# Antibody Fv variants against GrlR

The target is GrlR, a negative regulator of type III secretion from Pseudomonadota.

Target sequence, whose residues appear without a chain prefix: MTVEALWSVEFVSNAGDVGAGVAIFENGNIYGGDGTYYYTGKYKIANSQVDATVKVVHYAGQPLSIFGHDPQPFDLTIGGPVSDSVMNLAGIRMDDVSKHMGLRLTKRAELP

Starting Fv, with heavy (HC) and light (LC) chains each numbered sequentially: VH: EVQLLESGGDLIQPGGSLRLSCAASGVTLSSDNFSWVRQAPGKGLEWVSIIGRKGQTYYADSVKGRFTISRDNSKNTLYLQMHSLRAEDTAVYYCARSKGDENMDVWGKGTTVTVSS VL: DIVMTQSPSFLSASVGDRVTITCRASQGILVVVAWYQQKPGKAPKLLIQANPKLQSGVPSRFSGSGSGTEFTLTISSLQPEDFATYYCQQELFLKYTFGQGTKVEIK

Co-folded model of the target and the binder:
């Protein structure tokens, strides 16, 4: 049981934009954010794979995400192989699967 | 209408250097992602390199350290600088555009690089 | 890097046949797969973006399906102009990889 932790997230969209944030995985829940958006979601682990759904909500600054102008909340489906140190995952917009991203999660701290 | 035209392909000896160009029209290079993709004779497609609209670059492991992708926005031209060329670099080289959330939807006609003694 | 493996490498079929090409990814990539058609001497043509989204102007006999690690391209009724090589492709992290291709010949 190594996925429960604070993770840094680096992400690259297919539009060519990049970003970074932090996320906490704890007891099937995801919490996190960056300077512009916060994230809440749920995850499951099965067959060495993580599957997650995450809501992304604008809270500060210009509503510019790695997908462009996003003033309204949107949902992501995220999945890929589990690891205890670095996870390289795929993400898609649930409202438009042509908008997708790669997410590189690096474990930074154990939870208190 | 977006058009891409590659040039600079040539016959060159192993160890040599060559620079390919891709002239773009109907698009500003800094608005989209641009790739080089190659195809060896009788073989499949192999992605080589990409420059993202924010200027970030990525390379296939087979060319990392030998090839450099770049762009000159004033000339609206994409470049691939190739050094330390090997026989396995022999291919038709295409440039291709990915617009926003779309895959490579516009391709050039290709330019041929032959690396031979 | 994510490896894309296509099957079959070569396929021969008659006009009107239903043709299925399979692509497998070395890790889960959701639906982040594109399909291209390439005819001899020509640049590739994008058929399906963000599987299963069909590119505008592509005949409806082409369809994509699958998610996770296994994806298929289906041609519901093969036509003479569909003689070509077909490639799957992934683009996560802007580091693309192609399958090795499937050459389709019309009997």

All structures and binding outcomes described here come from computation, and none has been measured.

## 1. LC E91D

The LC E91D mutation in CDR-L3 is predicted to improve binding and enters the working design. Both glutamate and aspartate hydrogen-bond to target H100 and pack against it. The contacts alone do not explain the gain, though the shorter side chain may hold its carboxylate beside the histidine with less freedom to move.

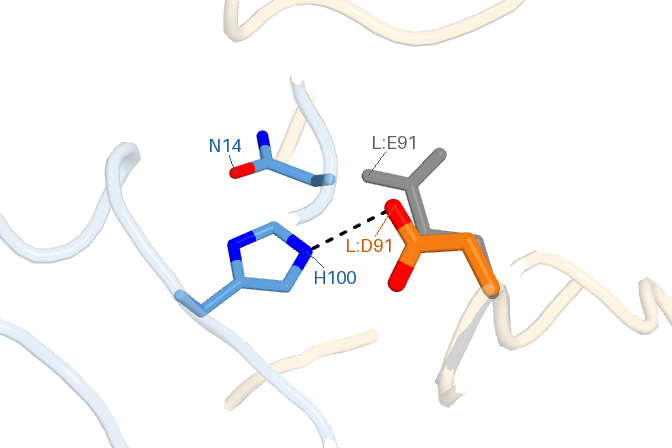
LC E91D near target N14 and H100, with the old side chain in gray, the new one in orange and target residues in blue. Each close-up shows one of several predicted models, with close polar atoms joined by dashes; some don't hold up in repeat predictions, and the text doesn't count them.

## 2. LC V32I

LC V32I in CDR-L1 ranks about level with the working design, so valine stays. Isoleucine retains valine's packing against H100 and also reaches I92. The site appears to accommodate a larger branched side chain without rewarding it.

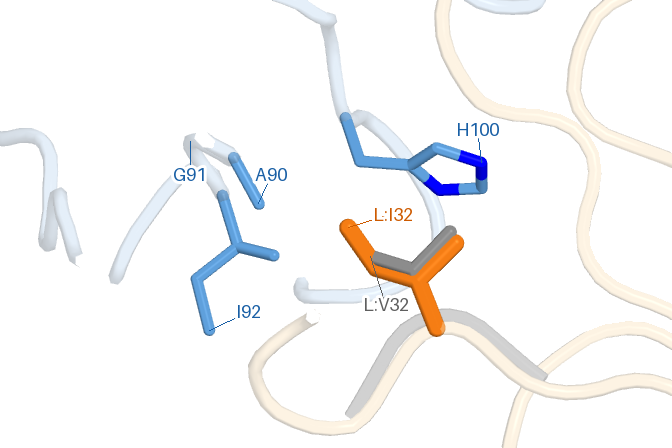
LC V32I beside target A90, G91, I92 and H100.

## 3. HC Q56R

Replacing HC Q56 in CDR-H2 with arginine is computed to be neutral and is not adopted. A hydrogen bond to the G16 backbone gives way to packing on V18, while LC V31 loses contact with V97. These changes may roughly cancel.

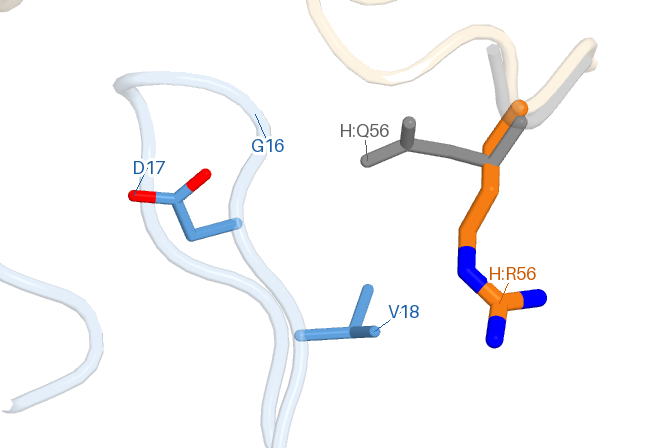
HC Q56R with target G16, D17 and V18.

## 4. HC Q56L, LC N51F and LC F93L

Together, HC Q56L, LC N51F and LC F93L are predicted to impair binding severely, and the working design stands. The variant yields no reliable bound structure. Leucine cannot reproduce the side-chain hydrogen bonding of HC Q56 to the G16 backbone, and phenylalanine adds bulk where LC N51 in CDR-L2 only grazes V97. LC F93 in CDR-L3 gives up a ring that lies against N88, G102, L103 and R104. Any of these could contribute.

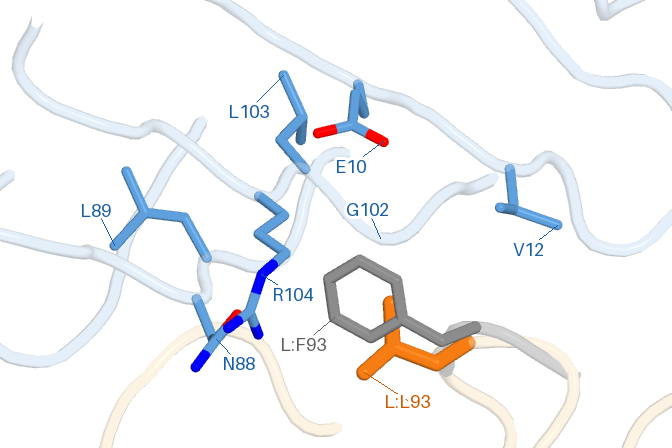
LC F93L laid onto the earlier design's pose, with target V12, N88, G102, L103 and R104.

## 5. LC V32S

LC V32S is expected to reduce affinity and is set aside. Serine makes no consistent target contact where valine packs on H100. LC V31 now meets H100 instead of V97, and HC N33 loses its hydrogen bond to the N14 backbone. A small polar residue probably leaves this hydrophobic position underfilled.

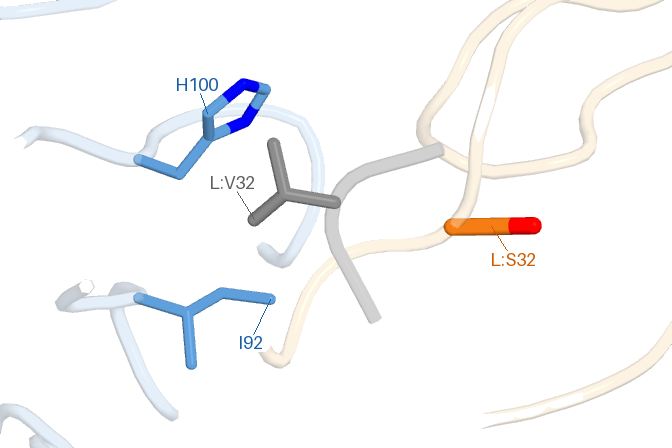
LC V32S next to target I92 and H100.

## 6. LC V32P

The LC V32P variant ranks far lower than the working design, which keeps valine. Proline leaves H100 and only brushes V97. Hydrogen bonds from HC N33 to the N14 backbone and from LC Q27 to the N88 backbone also disappear. Proline's constrained backbone may distort CDR-L1, compounding the lost packing.

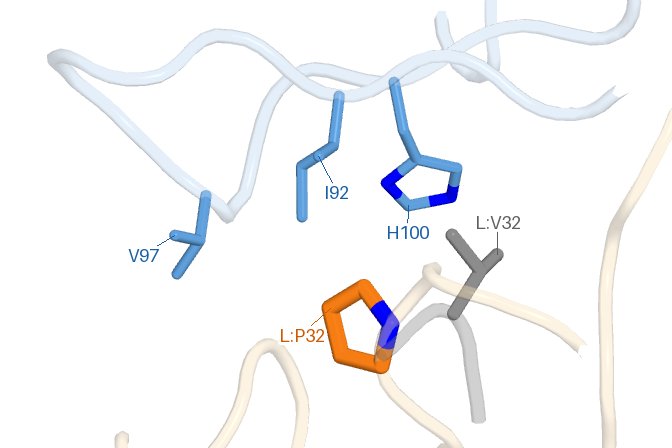
LC V32P with target I92, V97 and H100.

## 7. LC F93H

LC F93H is computed to be unfavorable, and phenylalanine is retained. Histidine still packs on G102 and L103 and adds a hydrogen bond to the L89 backbone, but it loses N88 and R104. Broad coverage of these strands by a nonpolar ring seems to matter more than the new polar contact.

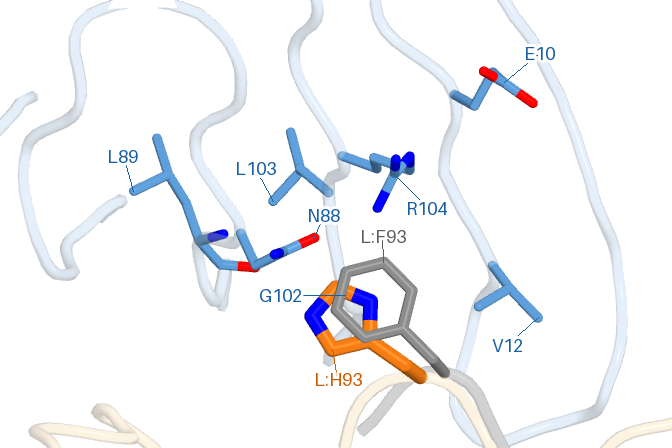
LC F93H against target N88, L89, G102, L103 and R104.

## 8. HC D101Y

HC D101Y in CDR-H3 is expected to enhance affinity and joins the working design. Aspartate hydrogen-bonds to S98 and packs on S98 and K99, but sits near the like charge of D96. Tyrosine preserves the main-chain hydrogen bond to N14 and the K99 contact, packs on N14, A15 and F67, and hydrogen-bonds to the F67 backbone. Relief of repulsion and fuller contact with the target loops plausibly outweigh the lost S98 contacts and the lost packing of HC K54 on D17.

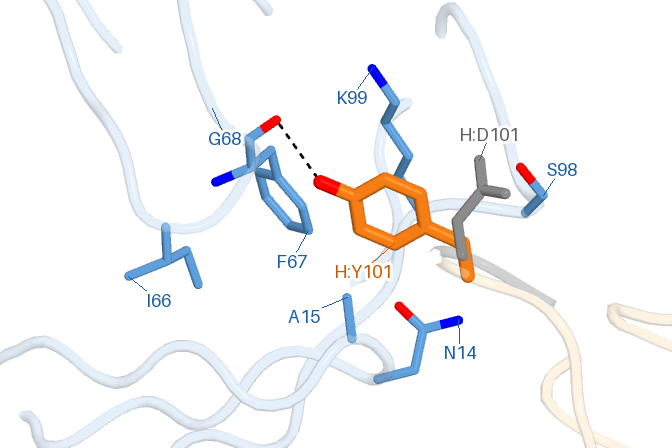
HC D101Y among target N14, A15, F67, S98 and K99.

## 9. LC L30I

LC L30I in CDR-L1 is predicted to impair binding, so leucine remains. Both isomers pack on T77, I78, A90, G91 and I92. With isoleucine, however, LC Q27 and HC N33 lose their hydrogen bonds to the N88 and N14 backbones, although LC N51 gains contact with S98. Branching closer to the main chain may shift how the Fv sits.

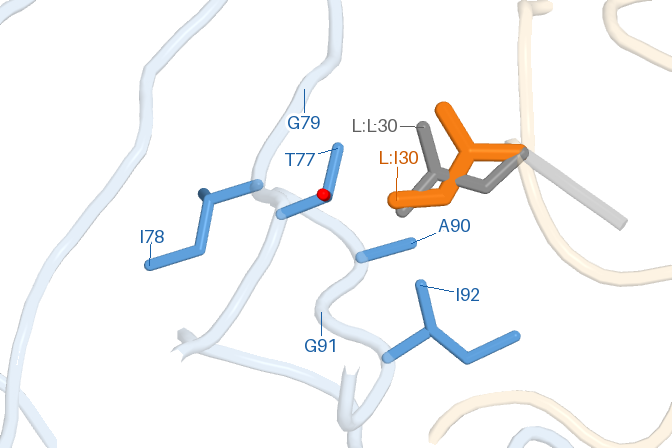
LC L30I over target T77, I78, A90, G91 and I92.

## 10. HC N33Q, LC V31K and LC L94M

The variant combining HC N33Q, LC V31K and LC L94M ranks higher and becomes the working design. In CDR-H1, glutamine keeps asparagine's hydrogen bond to the N14 backbone but replaces the one to A15 with packing. LC K31 rests on V97, whereas valine rests on I92. In CDR-L3, methionine extends leucine's contact with V12 and N14 to A15 and G16.

HC Q56 gains hydrogen bonds to the A15 backbone and D17, and HC Y58 gains one to the G16 backbone, while HC R53 loses its salt bridge with D17. Closer engagement of the N14–D17 segment may explain the gain, but no single mutation can be credited.

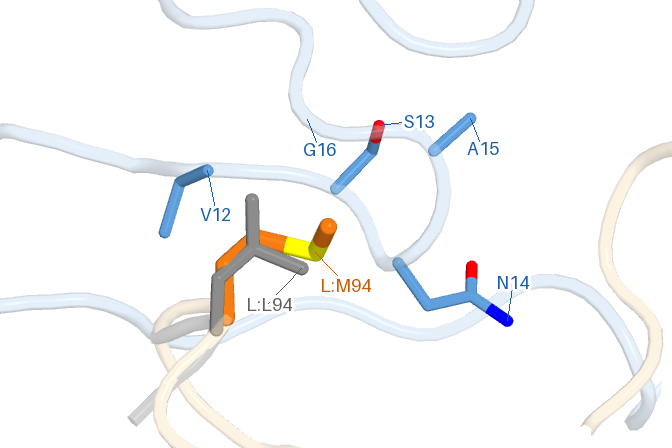
LC L94M along target V12, S13, N14, A15 and G16.

## 11. LC K53I

Predicted binding is essentially unchanged by LC K53I in CDR-L2, and lysine stays. Lysine has no persistent target contact, and isoleucine only skims V97. The position is probably too peripheral for added hydrophobicity to help.

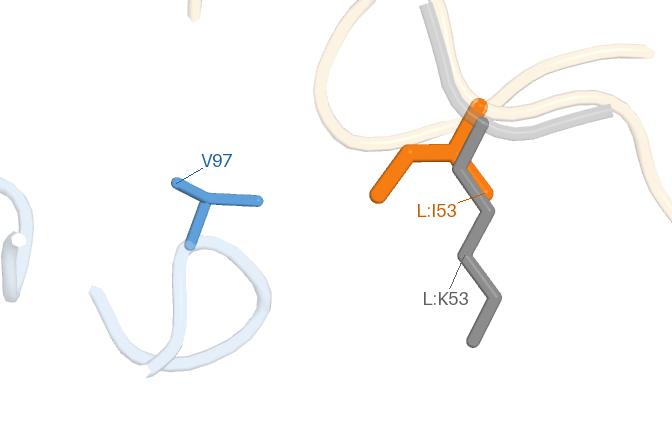
LC K53I near target V97.

## 12. LC L92I

LC L92I in CDR-L3 is computed to make little difference and is not carried forward. Both residues pack on A90, suggesting that this limited hydrophobic contact tolerates either branching pattern.

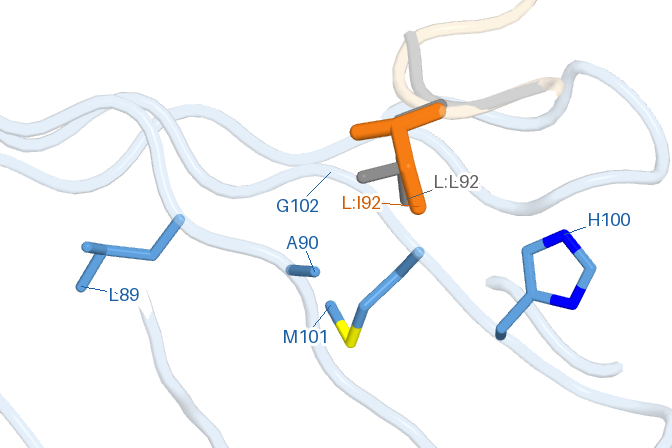
LC L92I with target A90, H100 and G102.

## 13. HC Q33S

HC Q33S ranks alongside the working design, which retains glutamine. Serine loses the hydrogen bond to the N14 backbone and keeps only marginal contact with A15. HC Q56 loses its bond to the A15 backbone, and HC Y58 and HC Y101 lose some packing, but the HC R53 salt bridge with D17 returns. Either that compensates or the glutamine contacts contribute little.

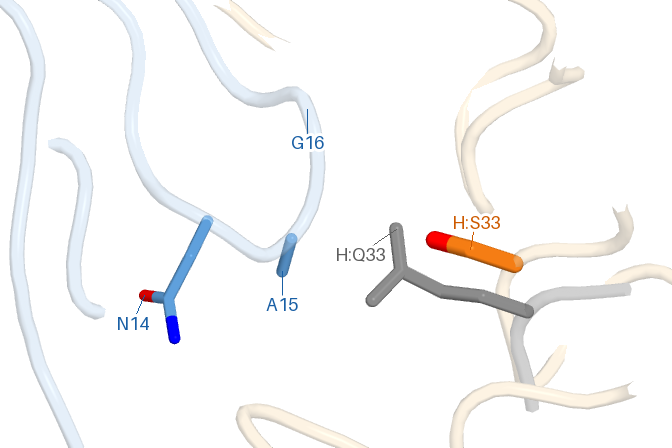
HC Q33S beside target N14, A15 and G16.

## 14. LC D91E

The reversion LC D91E is expected to reduce affinity, and aspartate is kept. Hydrogen bonding and packing with H100 persist, and HC R53 regains its salt bridge with D17, so the contacts do not account for the decline. The preference for the shorter acid nonetheless agrees with variant 1.

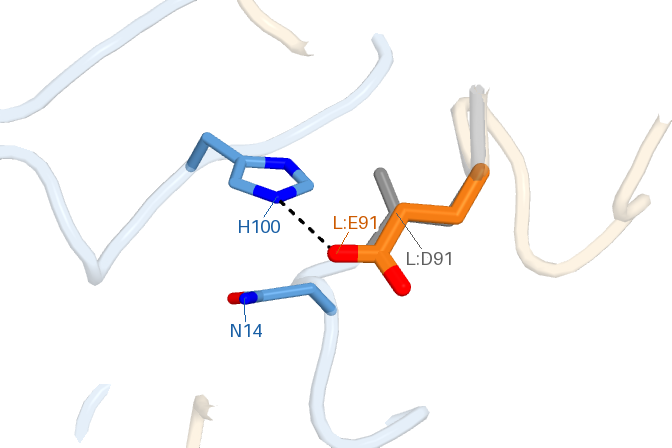
LC D91E with target N14 and H100.

## 15. HC G100Y, HC Y101I and LC F93L

Combining HC G100Y, HC Y101I and LC F93L is computed to be strongly unfavorable, and none is adopted. No dependable bound structure emerges. The variant adds a large ring in CDR-H3 where glycine scarcely meets A15, and removes both the tyrosine spanning N14, F67 and K99 and the phenylalanine covering G102–R104. LC F93L also occurs in variant 4, which makes it a suspect, but it is not tested alone.

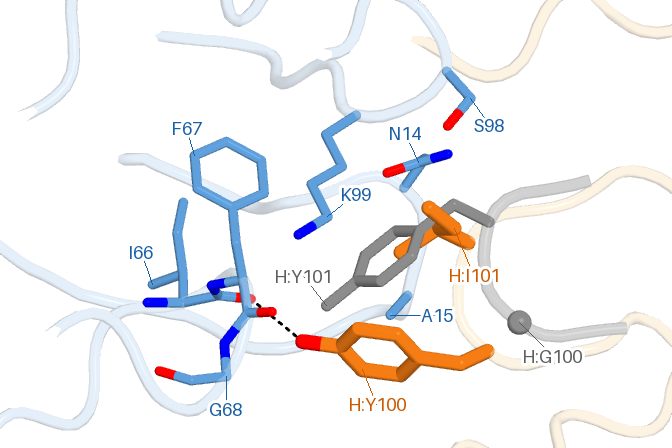
HC Y101I and HC G100Y with target N14, A15, F67, S98 and K99.

## 16. HC G100P

HC G100P is expected to leave affinity about the same, so glycine remains. Proline, like glycine, makes only glancing contact with A15, and HC Y101 loses packing on S98. The loop apparently does not need glycine's flexibility here.

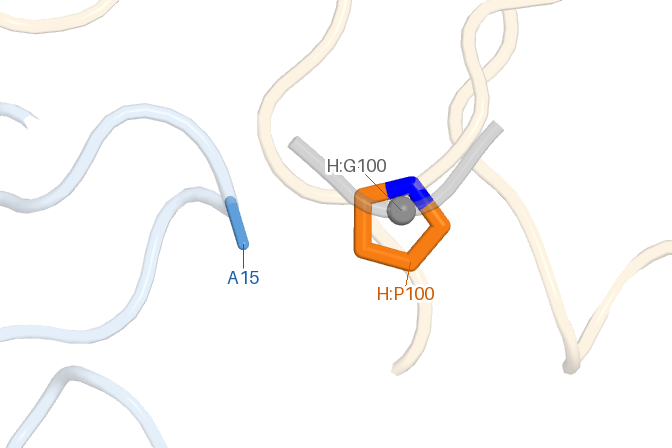
HC G100P near target A15.

## 17. HC G100D

With HC G100D, the ranking again hardly moves, and the working design is unchanged. Aspartate has the same faint contact with A15 as glycine and gains no polar partner on the target, which probably explains its indifference.

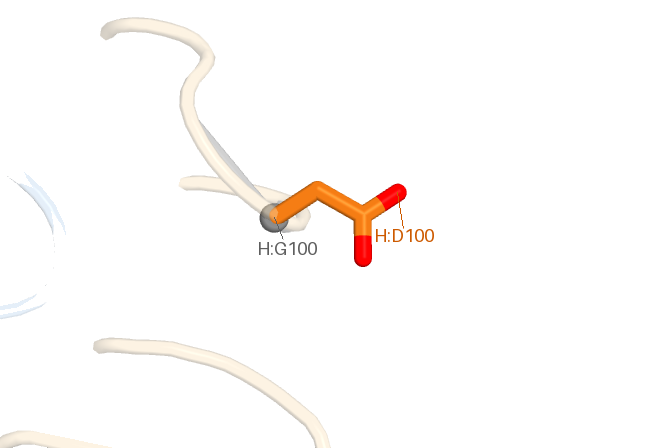
HC G100D, with no target residue close enough to be drawn.

## Final design and target preferences

The best design is variant 10, which carries HC N33Q and D101Y with LC V31K, E91D and L94M. It ranks far higher than the starting Fv, and its interface is predicted with confidence.

Final sequence: VH: EVQLLESGGDLIQPGGSLRLSCAASGVTLSSDQFSWVRQAPGKGLEWVSIIGRKGQTYYADSVKGRFTISRDNSKNTLYLQMHSLRAEDTAVYYCARSKGYENMDVWGKGTTVTVSS VL: DIVMTQSPSFLSASVGDRVTITCRASQGILKVVAWYQQKPGKAPKLLIQANPKLQSGVPSRFSGSGSGTEFTLTISSLQPEDFATYYCQQDLFMKYTFGQGTKVEIK

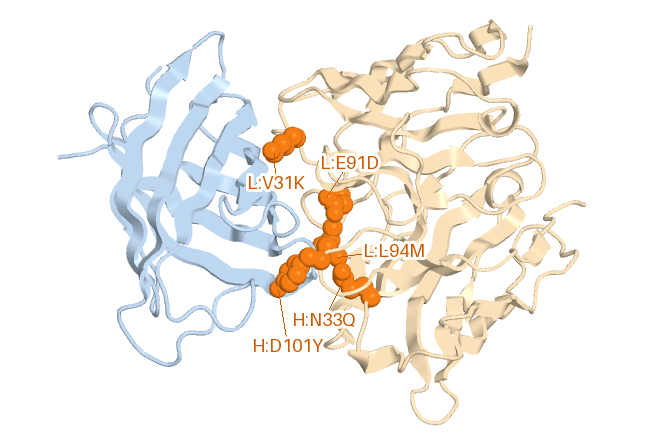
The final complex, with the target in pale blue, the binder in pale orange and side chains that differ from the start as orange spheres.

On the target's strands, the predictions favor shape-matched nonpolar residues: LC L30 over T77–G79 and A90–I92, valine or isoleucine at LC 32 against I92 and H100, and LC F93 across N88 and G102–R104. Beside H100, they prefer aspartate to glutamate at LC 91. At HC 101, they favor tyrosine, which links the N14 and F67 loops, over an acid near D96.

The V12–D17 segment is met by hydrogen bonds from HC Q33, Q56 and Y58, a salt bridge from HC K54 and packing from LC M94, although their individual value is less certain. HC 33, 56 and 100 and LC 53 and 92 each tolerate at least one substitution without predicted gain.

The predictions argue against serine or proline at LC 32, isoleucine at LC 30 and histidine at LC 93. Both combinations containing LC F93L also fare very poorly, so keeping that phenylalanine is the safer choice.